# Side-chain replacements in a minibinder against cob(I)yrinic acid a,c-diamide adenosyltransferase

The binder covered a mixed surface on cob(I)yrinic acid a,c-diamide adenosyltransferase from Eubacteriales: a glycine-rich loop running into a helix, a pair of phenylalanines, scattered charges and a tyrosine-bearing stretch near the C-terminus. All structures and binding effects were calculated, and none was measured.

Target sequence: MIHLYWGEGKGKTTAAMGLAVRARGSGMPVLVVQFLKDGASSELEPLRTLGAQVLSGKSGTKFVFQMTEEEKAEVHALQTGHLHRAAAWVQEHPDGLLVLDEALSAWQKEMLDRDLLRRLVEEKPEGLEVVLTGRDPADWMHEAADYSTEMRCHKHPYKKGVPARRGIEF

Starting binder, 68 residues in three helices: SRRAIHRESVRLIDLGKRVKDPAEEDRILPRLIKVLVLYREHFGEGDDLVQDELEHTVEKLLERRKRR

The two are predicted to dock like this:
């Protein structure tokens, strides 16, 4: 089935990684692909220890709006490469869990082959679980999803001066 | 300082969400970008709502400017 964790609130990536932990606990193969991230967040190494495979969509240190066209092309090629490796992994593990973290943003910003991502999700093996996370889904993502969960921010301590904390936000 | 960056981030997010005058948008946009870059340098990447709101606010204002 297809899971969509989306919205403006905290918890999208955390929910996806929590499912990855449960899946590894049951013996399911797991691949986590992160888009537009440097691969330095503290949850990734524990996931590897549990036997998940992890591909990070390394974007360097710049936001997309800061990139030259050449820099965008490099990131696009890297993240499209992650999609090709994910497609190969899915053929080997058609009953596993594939997590596509920040796939919504990567789609919106055109920082990957859009047709490849869409086919990977829509044409997945029946036994494969797929999770996509991000702020704003494309229309086809809403249509394809079997589970669609919006994370809405009703309260957050940042307005009270609490900054991001290691182990909680990163 | 991380606290100073955080306070300025919250202030600029609130300001960016309220501003409607294109001249004011163009005036605050450089400060929003600067604070977003400083924020990532000090806090890194992760599931950080402040960074996400800063980035979203910057992108919205950049998009509005392109359409004018």
């Amino acid at each position: 089935m297809i899971h969509l964790y989306w919205g403006e609130g905290k918890g999208k990536t955390t929910a996806a990684m929590g499912l990855a932990v449960r899946a590894r606990g049951s013996g399911m193969p797991v691949l986590v692909v992160q888009f537009l991230k440097d691969g330095a967040s503290s949850e990734l190494e524990p996931l590897r220890t549990l036997g998940a495979q992890v591909l990070s969509g390394k974007s360097g240190t710049k936001f997309v709006f800061q990139m030259t066209e050449e820099e965008k092309a490099e990131v696009h090629a890297l993240q499209t490469g992650h999609l090709h490796r994910a497609a190969a992994w899915v053929q080997e593990h058609p009953d596993g869990l594939l997590v596509l973290d920040e796939a919504l943003s990567a789609w919106q910003k055109e920082m990957l082959d859009r047709d490849l991502l869409r086919r990977l999700v829509e044409e997945k093996p029946e036994g494969l679980e797929v999770v996509l996370t991000g702020r704003d889904p494309a229309d086809w993502m809403h249509e394809a999803a079997d589970y669609s969960t919006e994370m809405r921010c009703h309260k957050h301590p940042y307005k009270k001066g609490v900054p991001a904390r290691r182990g909680i936000e990163f | 300082s991380r606290r100073a960056i955080h306070r300025e981030s919250v202030r600029l997010i609130d300001l960016g969400k309220r501003v409607k005058d294109p001249a004011e948008e163009d005036r605050i946009l450089p400060r929003l970008i600067k604070v977003l870059v400083l924020y990532r340098e000090h806090f890194g990447e992760g599931d950080d709502l402040v960074q996400d709101e800063l980035e979203h606010t910057v992108e919205k204002l950049l998009e509005r400017r392109k359409r004018r």

Every replacement was made in the binder, and each mutant was compared with the parent, the best design up to that point.

## Aspartate 47 to glutamate

Introducing the aspartate 47 to glutamate replacement raised the predicted affinity. In the loop before binder helix 3, Asp47 had formed a salt bridge with target Lys10. Glu47 instead hydrogen-bonded to the target backbone from Lys10 through Thr13 and to the Thr14 side chain, keeping the backbone bond to Glu169. The extra methylene probably brought the carboxylate to the start of the target helix, where free amide groups welcome an anion. This mutant became the parent.

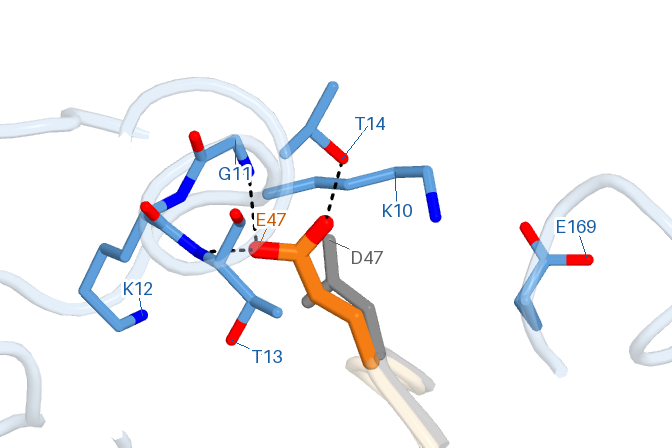
Aspartate 47 (gray, old) to glutamate (orange, new), with target Lys10 through Thr14 and Glu169 in blue. Only one of the repeated predictions is pictured each time, with dashes for its possible hydrogen bonds; the description keeps to bonds found in a majority of the models.

## Glutamate 47 to serine, glutamate 55 to lysine

The variant with glutamate 47 to serine and glutamate 55 to lysine probably bound worse, by the calculation. Ser47 traded the glycine-rich loop for a hydrogen bond to target Lys37. In helix 3, Lys55 still touched target Phe63 but lost the salt bridge to Lys109. Either loss could have mattered.

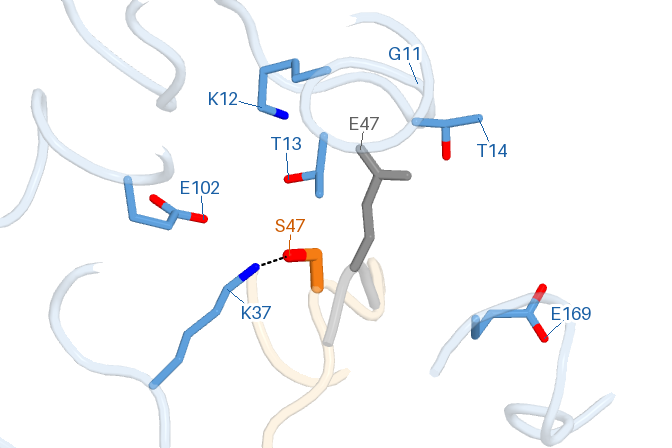
Glutamate 47 to serine, with target Gly11 through Thr14, Lys37 and Glu169.

## Glutamate 55 to histidine

Per the model, glutamate 55 to histidine probably left recognition intact. The salt bridge to target Lys109 disappeared, while the ring lay against Phe65 as well as Phe63. Either the bridge was worth little or the aromatic contact compensated. The parent was retained.

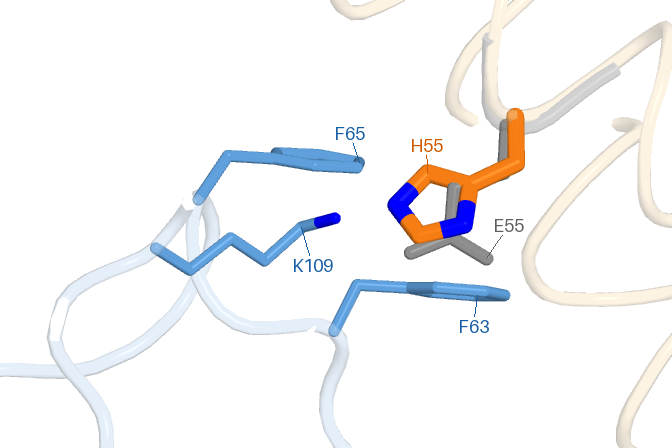
Glutamate 55 to histidine, with target Phe63, Phe65 and Lys109.

## Leucine 36 to methionine, glutamate 53 to glutamine

Weaker binding was computed for leucine 36 to methionine with glutamate 53 to glutamine. Met36, in helix 2, met target Phe63 and Phe65 just as leucine had. Gln53, in helix 3, avoided a like-charge encounter with target Glu8 but forfeited the salt bridge to Arg135, a plausible though unisolated cause.

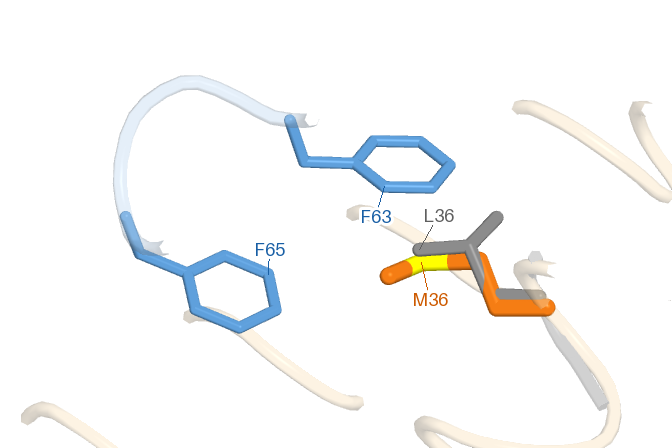
Leucine 36 to methionine, with target Phe63 and Phe65.

## Glutamate 45 to glutamine, leucine 49 to isoleucine

When glutamate 45 to glutamine and leucine 49 to isoleucine were introduced, the complex was predicted to be tighter. Binder loop residue Glu45 had paired with target Lys58 but sat beside acidic Asp38. Neutral Gln45 shed both charge interactions, kept its bond to the Asp38 backbone and added one to Gly60.

Ile49, at the start of helix 3, retained leucine's contacts with target Gly9, Cys153, His156 and Tyr158 and also reached Lys10. Nearby, binder Gly46 gained a hydrogen bond to target Lys37. Both replacements were carried forward, with the credit undivided.

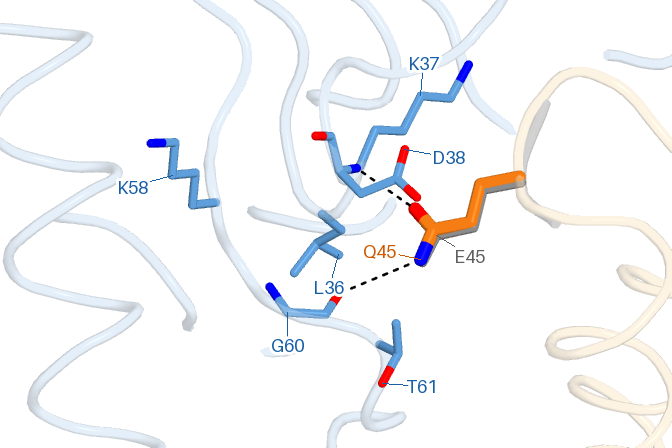
Glutamate 45 to glutamine, with target Lys37, Asp38, Lys58 and Gly60.

## Isoleucine 49 to alanine

Here isoleucine 49 to alanine was examined, and it greatly diminished predicted binding. The methyl group touched target His156 and Tyr158 but no longer Gly9, Lys10 or Cys153, suggesting that this recess needed more hydrocarbon to fill it.

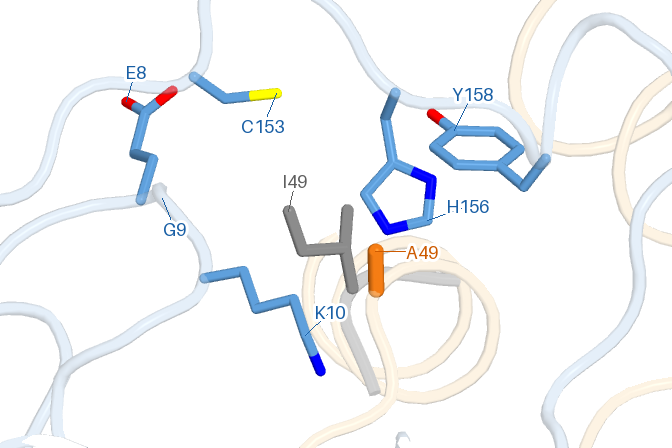
Isoleucine 49 to alanine, with target Gly9, Lys10, Cys153, His156 and Tyr158.

## Phenylalanine 43 to leucine, glutamate 55 to glutamine

Introducing phenylalanine 43 to leucine and glutamate 55 to glutamine lowered the predicted affinity. The binder's loop phenylalanine had rested on target Pro163, Ala164 and Phe170, whereas leucine only grazed the last two. Gln55 lost the bridge to target Lys109. Since histidine had tolerated that loss, the missing ring at 43 was the likelier cause.

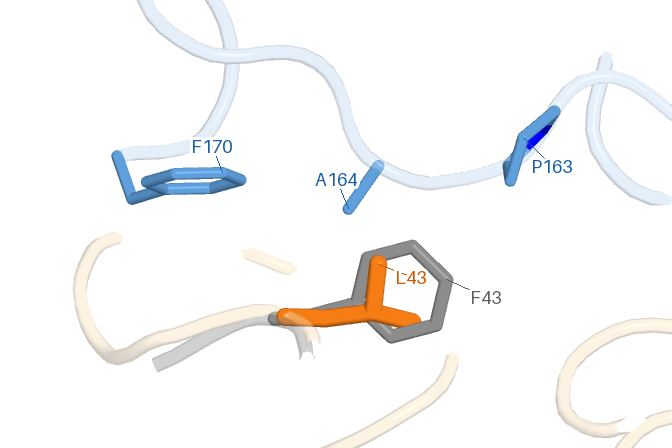
Phenylalanine 43 to leucine, with target Pro163, Ala164 and Phe170.

## Glutamate 47 to serine, valine 50 to leucine

The variant with glutamate 47 to serine and valine 50 to leucine was expected to bind far worse. Short, uncharged Ser47 lost the hydrogen-bond network at the glycine-rich loop. Leu50, in helix 3, kept valine's contact with target Tyr158, although a cost from its extra bulk could not be excluded.

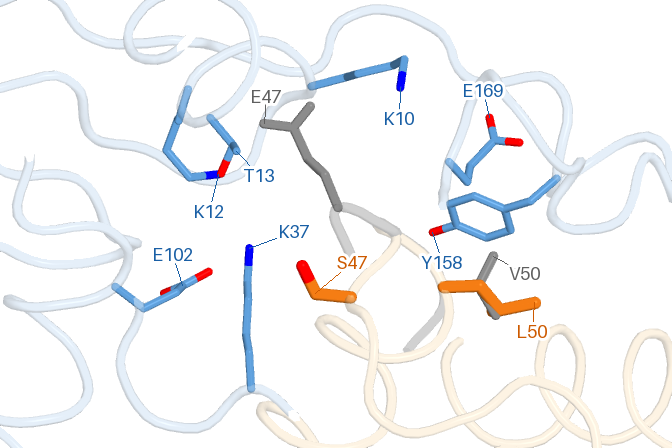
Glutamate 47 to serine and valine 50 to leucine, with target Lys10, Lys12, Thr13 and Tyr158.

## Glutamate 47 to alanine

Per the model, glutamate 47 to alanine severely impaired recognition. Every bond to target Lys10 through Thr14 vanished, leaving a faint contact with Glu169. This single replacement showed how heavily the modelled interface depended on the glutamate.

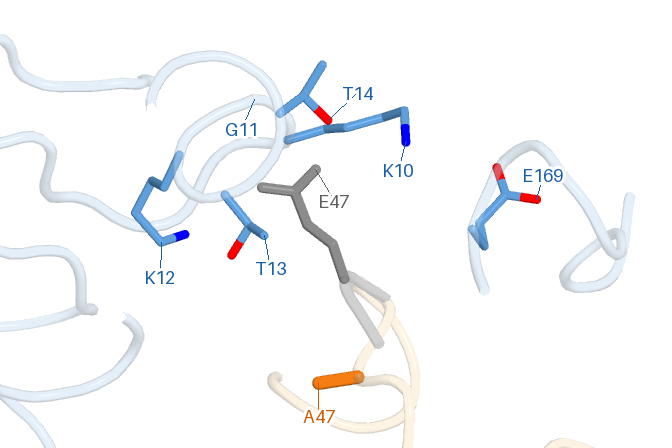
Glutamate 47 to alanine, with target Lys10 through Thr14 and Glu169.

## Glutamate 47 to aspartate, histidine 56 to arginine

The calculation gave weaker binding for glutamate 47 to aspartate with histidine 56 to arginine. Asp47 still bonded to target Lys10, Gly11 and Thr14 but missed Lys12 and Thr13, suggesting that reach mattered as well as charge. Arg56, in helix 3, gained a salt bridge to target Glu8 but put a positive charge beside Arg135, which histidine had simply touched.

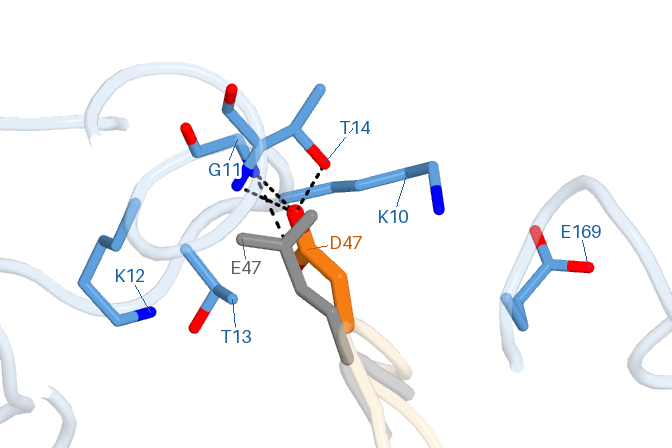
Glutamate 47 to aspartate, with target Lys10 through Thr14 and Glu169.

## Leucine 36 to isoleucine, aspartate 48 to glutamate

With leucine 36 to isoleucine and aspartate 48 to glutamate, the modelled complex was much weaker. Ile36 still met target Phe63 and Phe65. Loop residue 48 left target Glu169 for a salt bridge with Lys37, while binder Gly46 and Glu47 lost backbone bonds to Lys37 and Lys10. The loop may have been displaced, but neither replacement was tested alone.

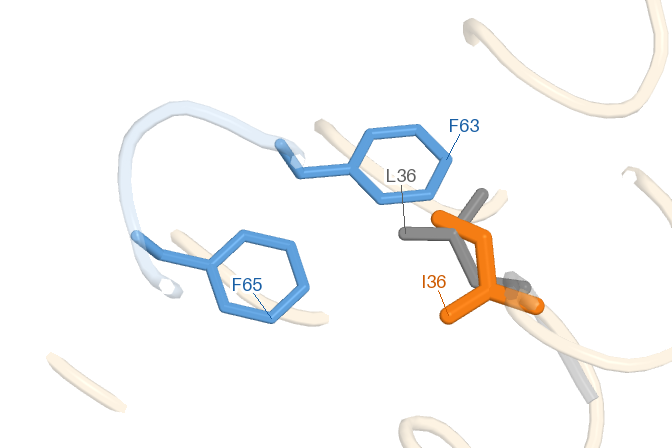
Leucine 36 to isoleucine, with target Phe63 and Phe65.

## Histidine 6 to phenylalanine

Here histidine 6 to phenylalanine was examined, and predicted binding was essentially unaffected. In helix 1, both rings lay against target Tyr158 and Gly161 through Pro163. Only histidine bonded to the Tyr158 backbone, so that bond appeared dispensable. The parent kept His6.

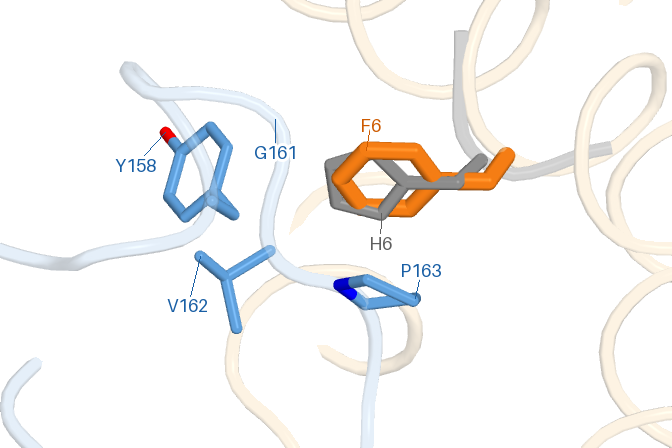
Histidine 6 to phenylalanine, with target Tyr158, Gly161, Val162 and Pro163.

## Leucine 36 to alanine, glutamine 51 to glutamate

Introducing leucine 36 to alanine and glutamine 51 to glutamate raised the predicted affinity. Ala36 gave up target Phe65 but kept Phe63, and Glu51, in helix 3, settled against Phe63 where glutamine had only brushed it. Binder Val37 now reached target Gln66, binder Arg40 bonded to the target Lys62 backbone, and binder Asp52 paired with target Arg135. The smaller residue may have let helix 2 sit closer, though the replacements were not separated. Both entered the parent.

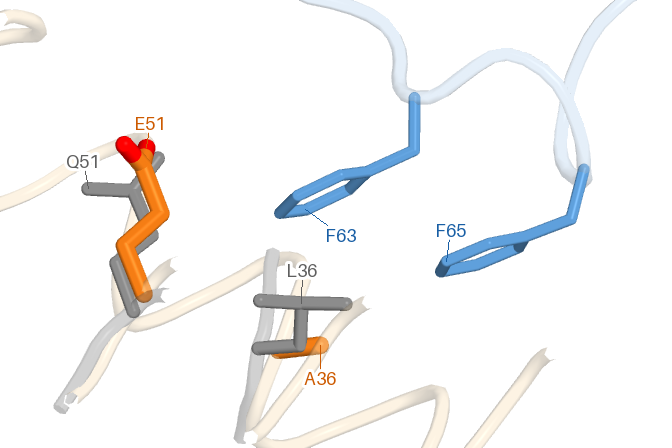
Leucine 36 to alanine and glutamine 51 to glutamate, with target Phe63 and Phe65.

## Arginine 3 to lysine, glutamine 45 to glutamate

The variant with arginine 3 to lysine and glutamine 45 to glutamate probably bound worse, by the calculation. Position 3, in helix 1, made no lasting target contact in either form. Glu45 kept the bond to the target Asp38 backbone but restored the clash of negative charges, the more plausible cause.

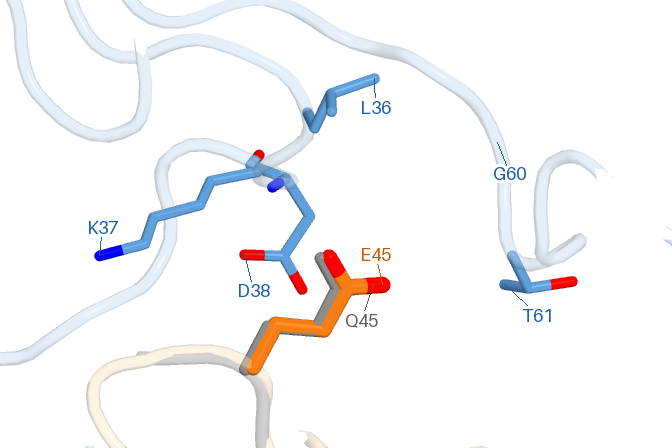
Glutamine 45 to glutamate, with target Lys37, Asp38 and Gly60.

## Isoleucine 49 to proline, glutamate 51 to methionine

Per the model, isoleucine 49 to proline with glutamate 51 to methionine probably impaired recognition. Pro49 lost target Gly9 and Cys153, consistent with an underfilled recess. Met51 touched target Phe63 as glutamate had, so the contacts said little about its share.

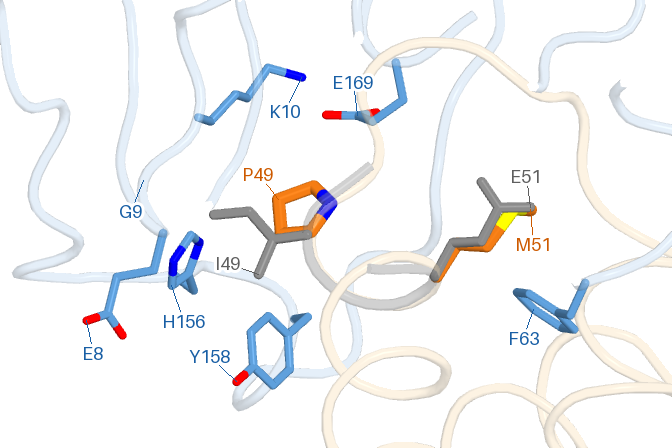
Isoleucine 49 to proline and glutamate 51 to methionine, with target Gly9, Lys10, Phe63, His156 and Tyr158.

## Histidine 6 to phenylalanine, isoleucine 49 to proline

Much weaker binding was computed for histidine 6 to phenylalanine with isoleucine 49 to proline. Phe6 again lost only the bond to target Tyr158. Pro49 retained just target His156, and binder Phe43 came away from target Ala164 and Phe170. Phe6 alone had been neutral in the previous parent, which pointed toward the proline.

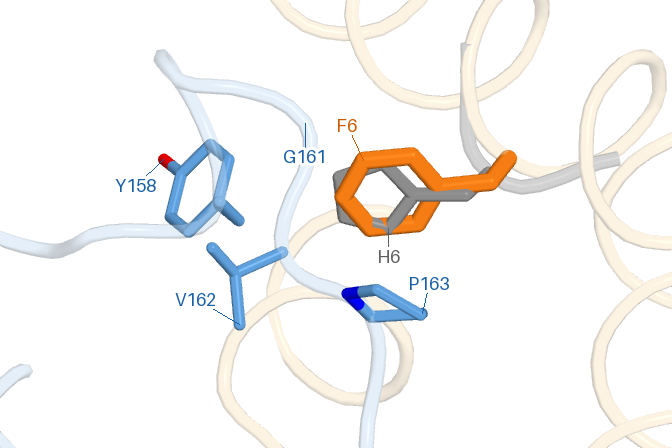
Histidine 6 to phenylalanine, with target Tyr158, Gly161, Val162 and Pro163.

## Leucine 15 to glutamate

When leucine 15 to glutamate was introduced, the predicted complex was about as tight as before. Neither side chain at this helix 1 position engaged the target, which probably explained the indifference. The replacement was not kept.

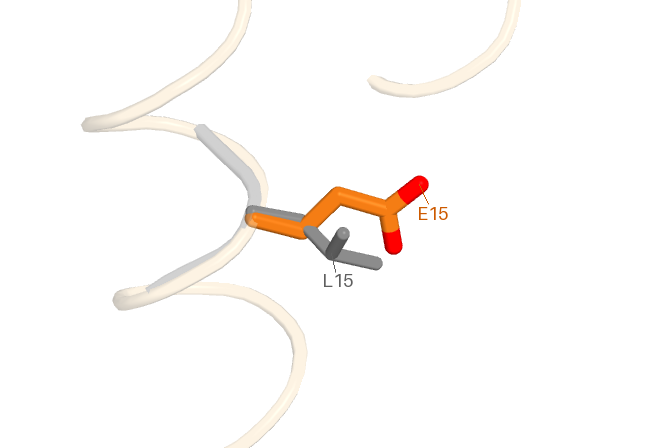
Leucine 15 to glutamate, with no target residue near enough to be drawn.

## Glutamine 45 to asparagine, isoleucine 49 to tyrosine

Here glutamine 45 to asparagine and isoleucine 49 to tyrosine were examined together, and they diminished predicted binding. The shorter Asn45 lost target Asp38 and touched Phe170 instead. Tyr49 kept target Cys153, His156 and Tyr158 but lost Gly9 and Lys10, perhaps because a flat ring fitted the recess poorly. Either could have been responsible.

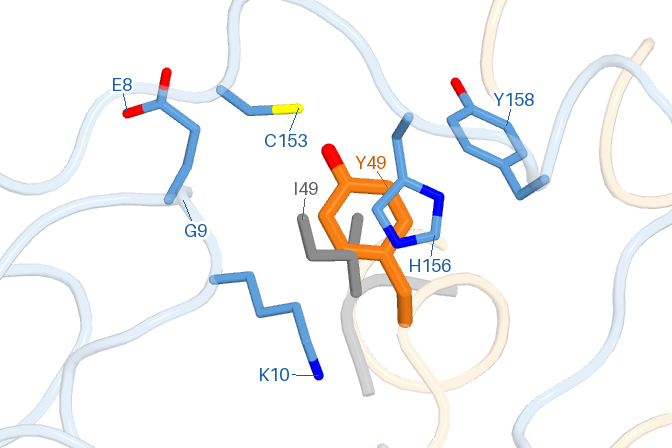
Isoleucine 49 to tyrosine, with target Gly9, Lys10, Cys153, His156 and Tyr158.

## The final design and what the target favored

The best design carried Ala36, Gln45, Glu47, Ile49 and Glu51. Its interface was modelled with confidence, and it was predicted to bind far better than the starting binder.

Final sequence: SRRAIHRESVRLIDLGKRVKDPAEEDRILPRLIKVAVLYREHFGQGEDIVEDELEHTVEKLLERRKRR

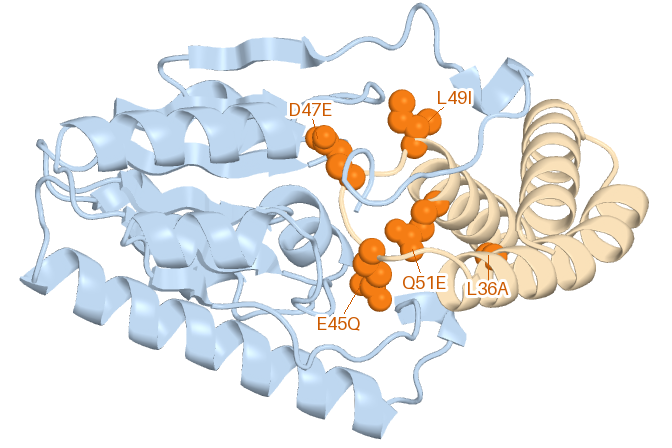
The whole final complex, with the target pale blue, the binder pale orange and side chains that differ from the start as orange spheres.

The predictions most clearly favored two binder residues: a glutamate at 47, long enough to bond with target Lys10 through Thr14, and a branched aliphatic residue at 49, filling the recess between target Gly9, Cys153, His156 and Tyr158. Evidence from paired replacements also supported neutral glutamine at 45 beside target Asp38, phenylalanine at 43 against target Pro163 and Phe170, and Ala36 with Glu51 around target Phe63. Acidic binder residues 52 and 53 complemented target Arg135. Positions 6, 15 and 55 each tolerated a replacement.

The predictions argued against shortening residue 47 or shrinking residue 49. Less certainly, they disfavored proline or tyrosine at 49, a negative charge at 45, a longer acid at 48 and removal of the charge at 53.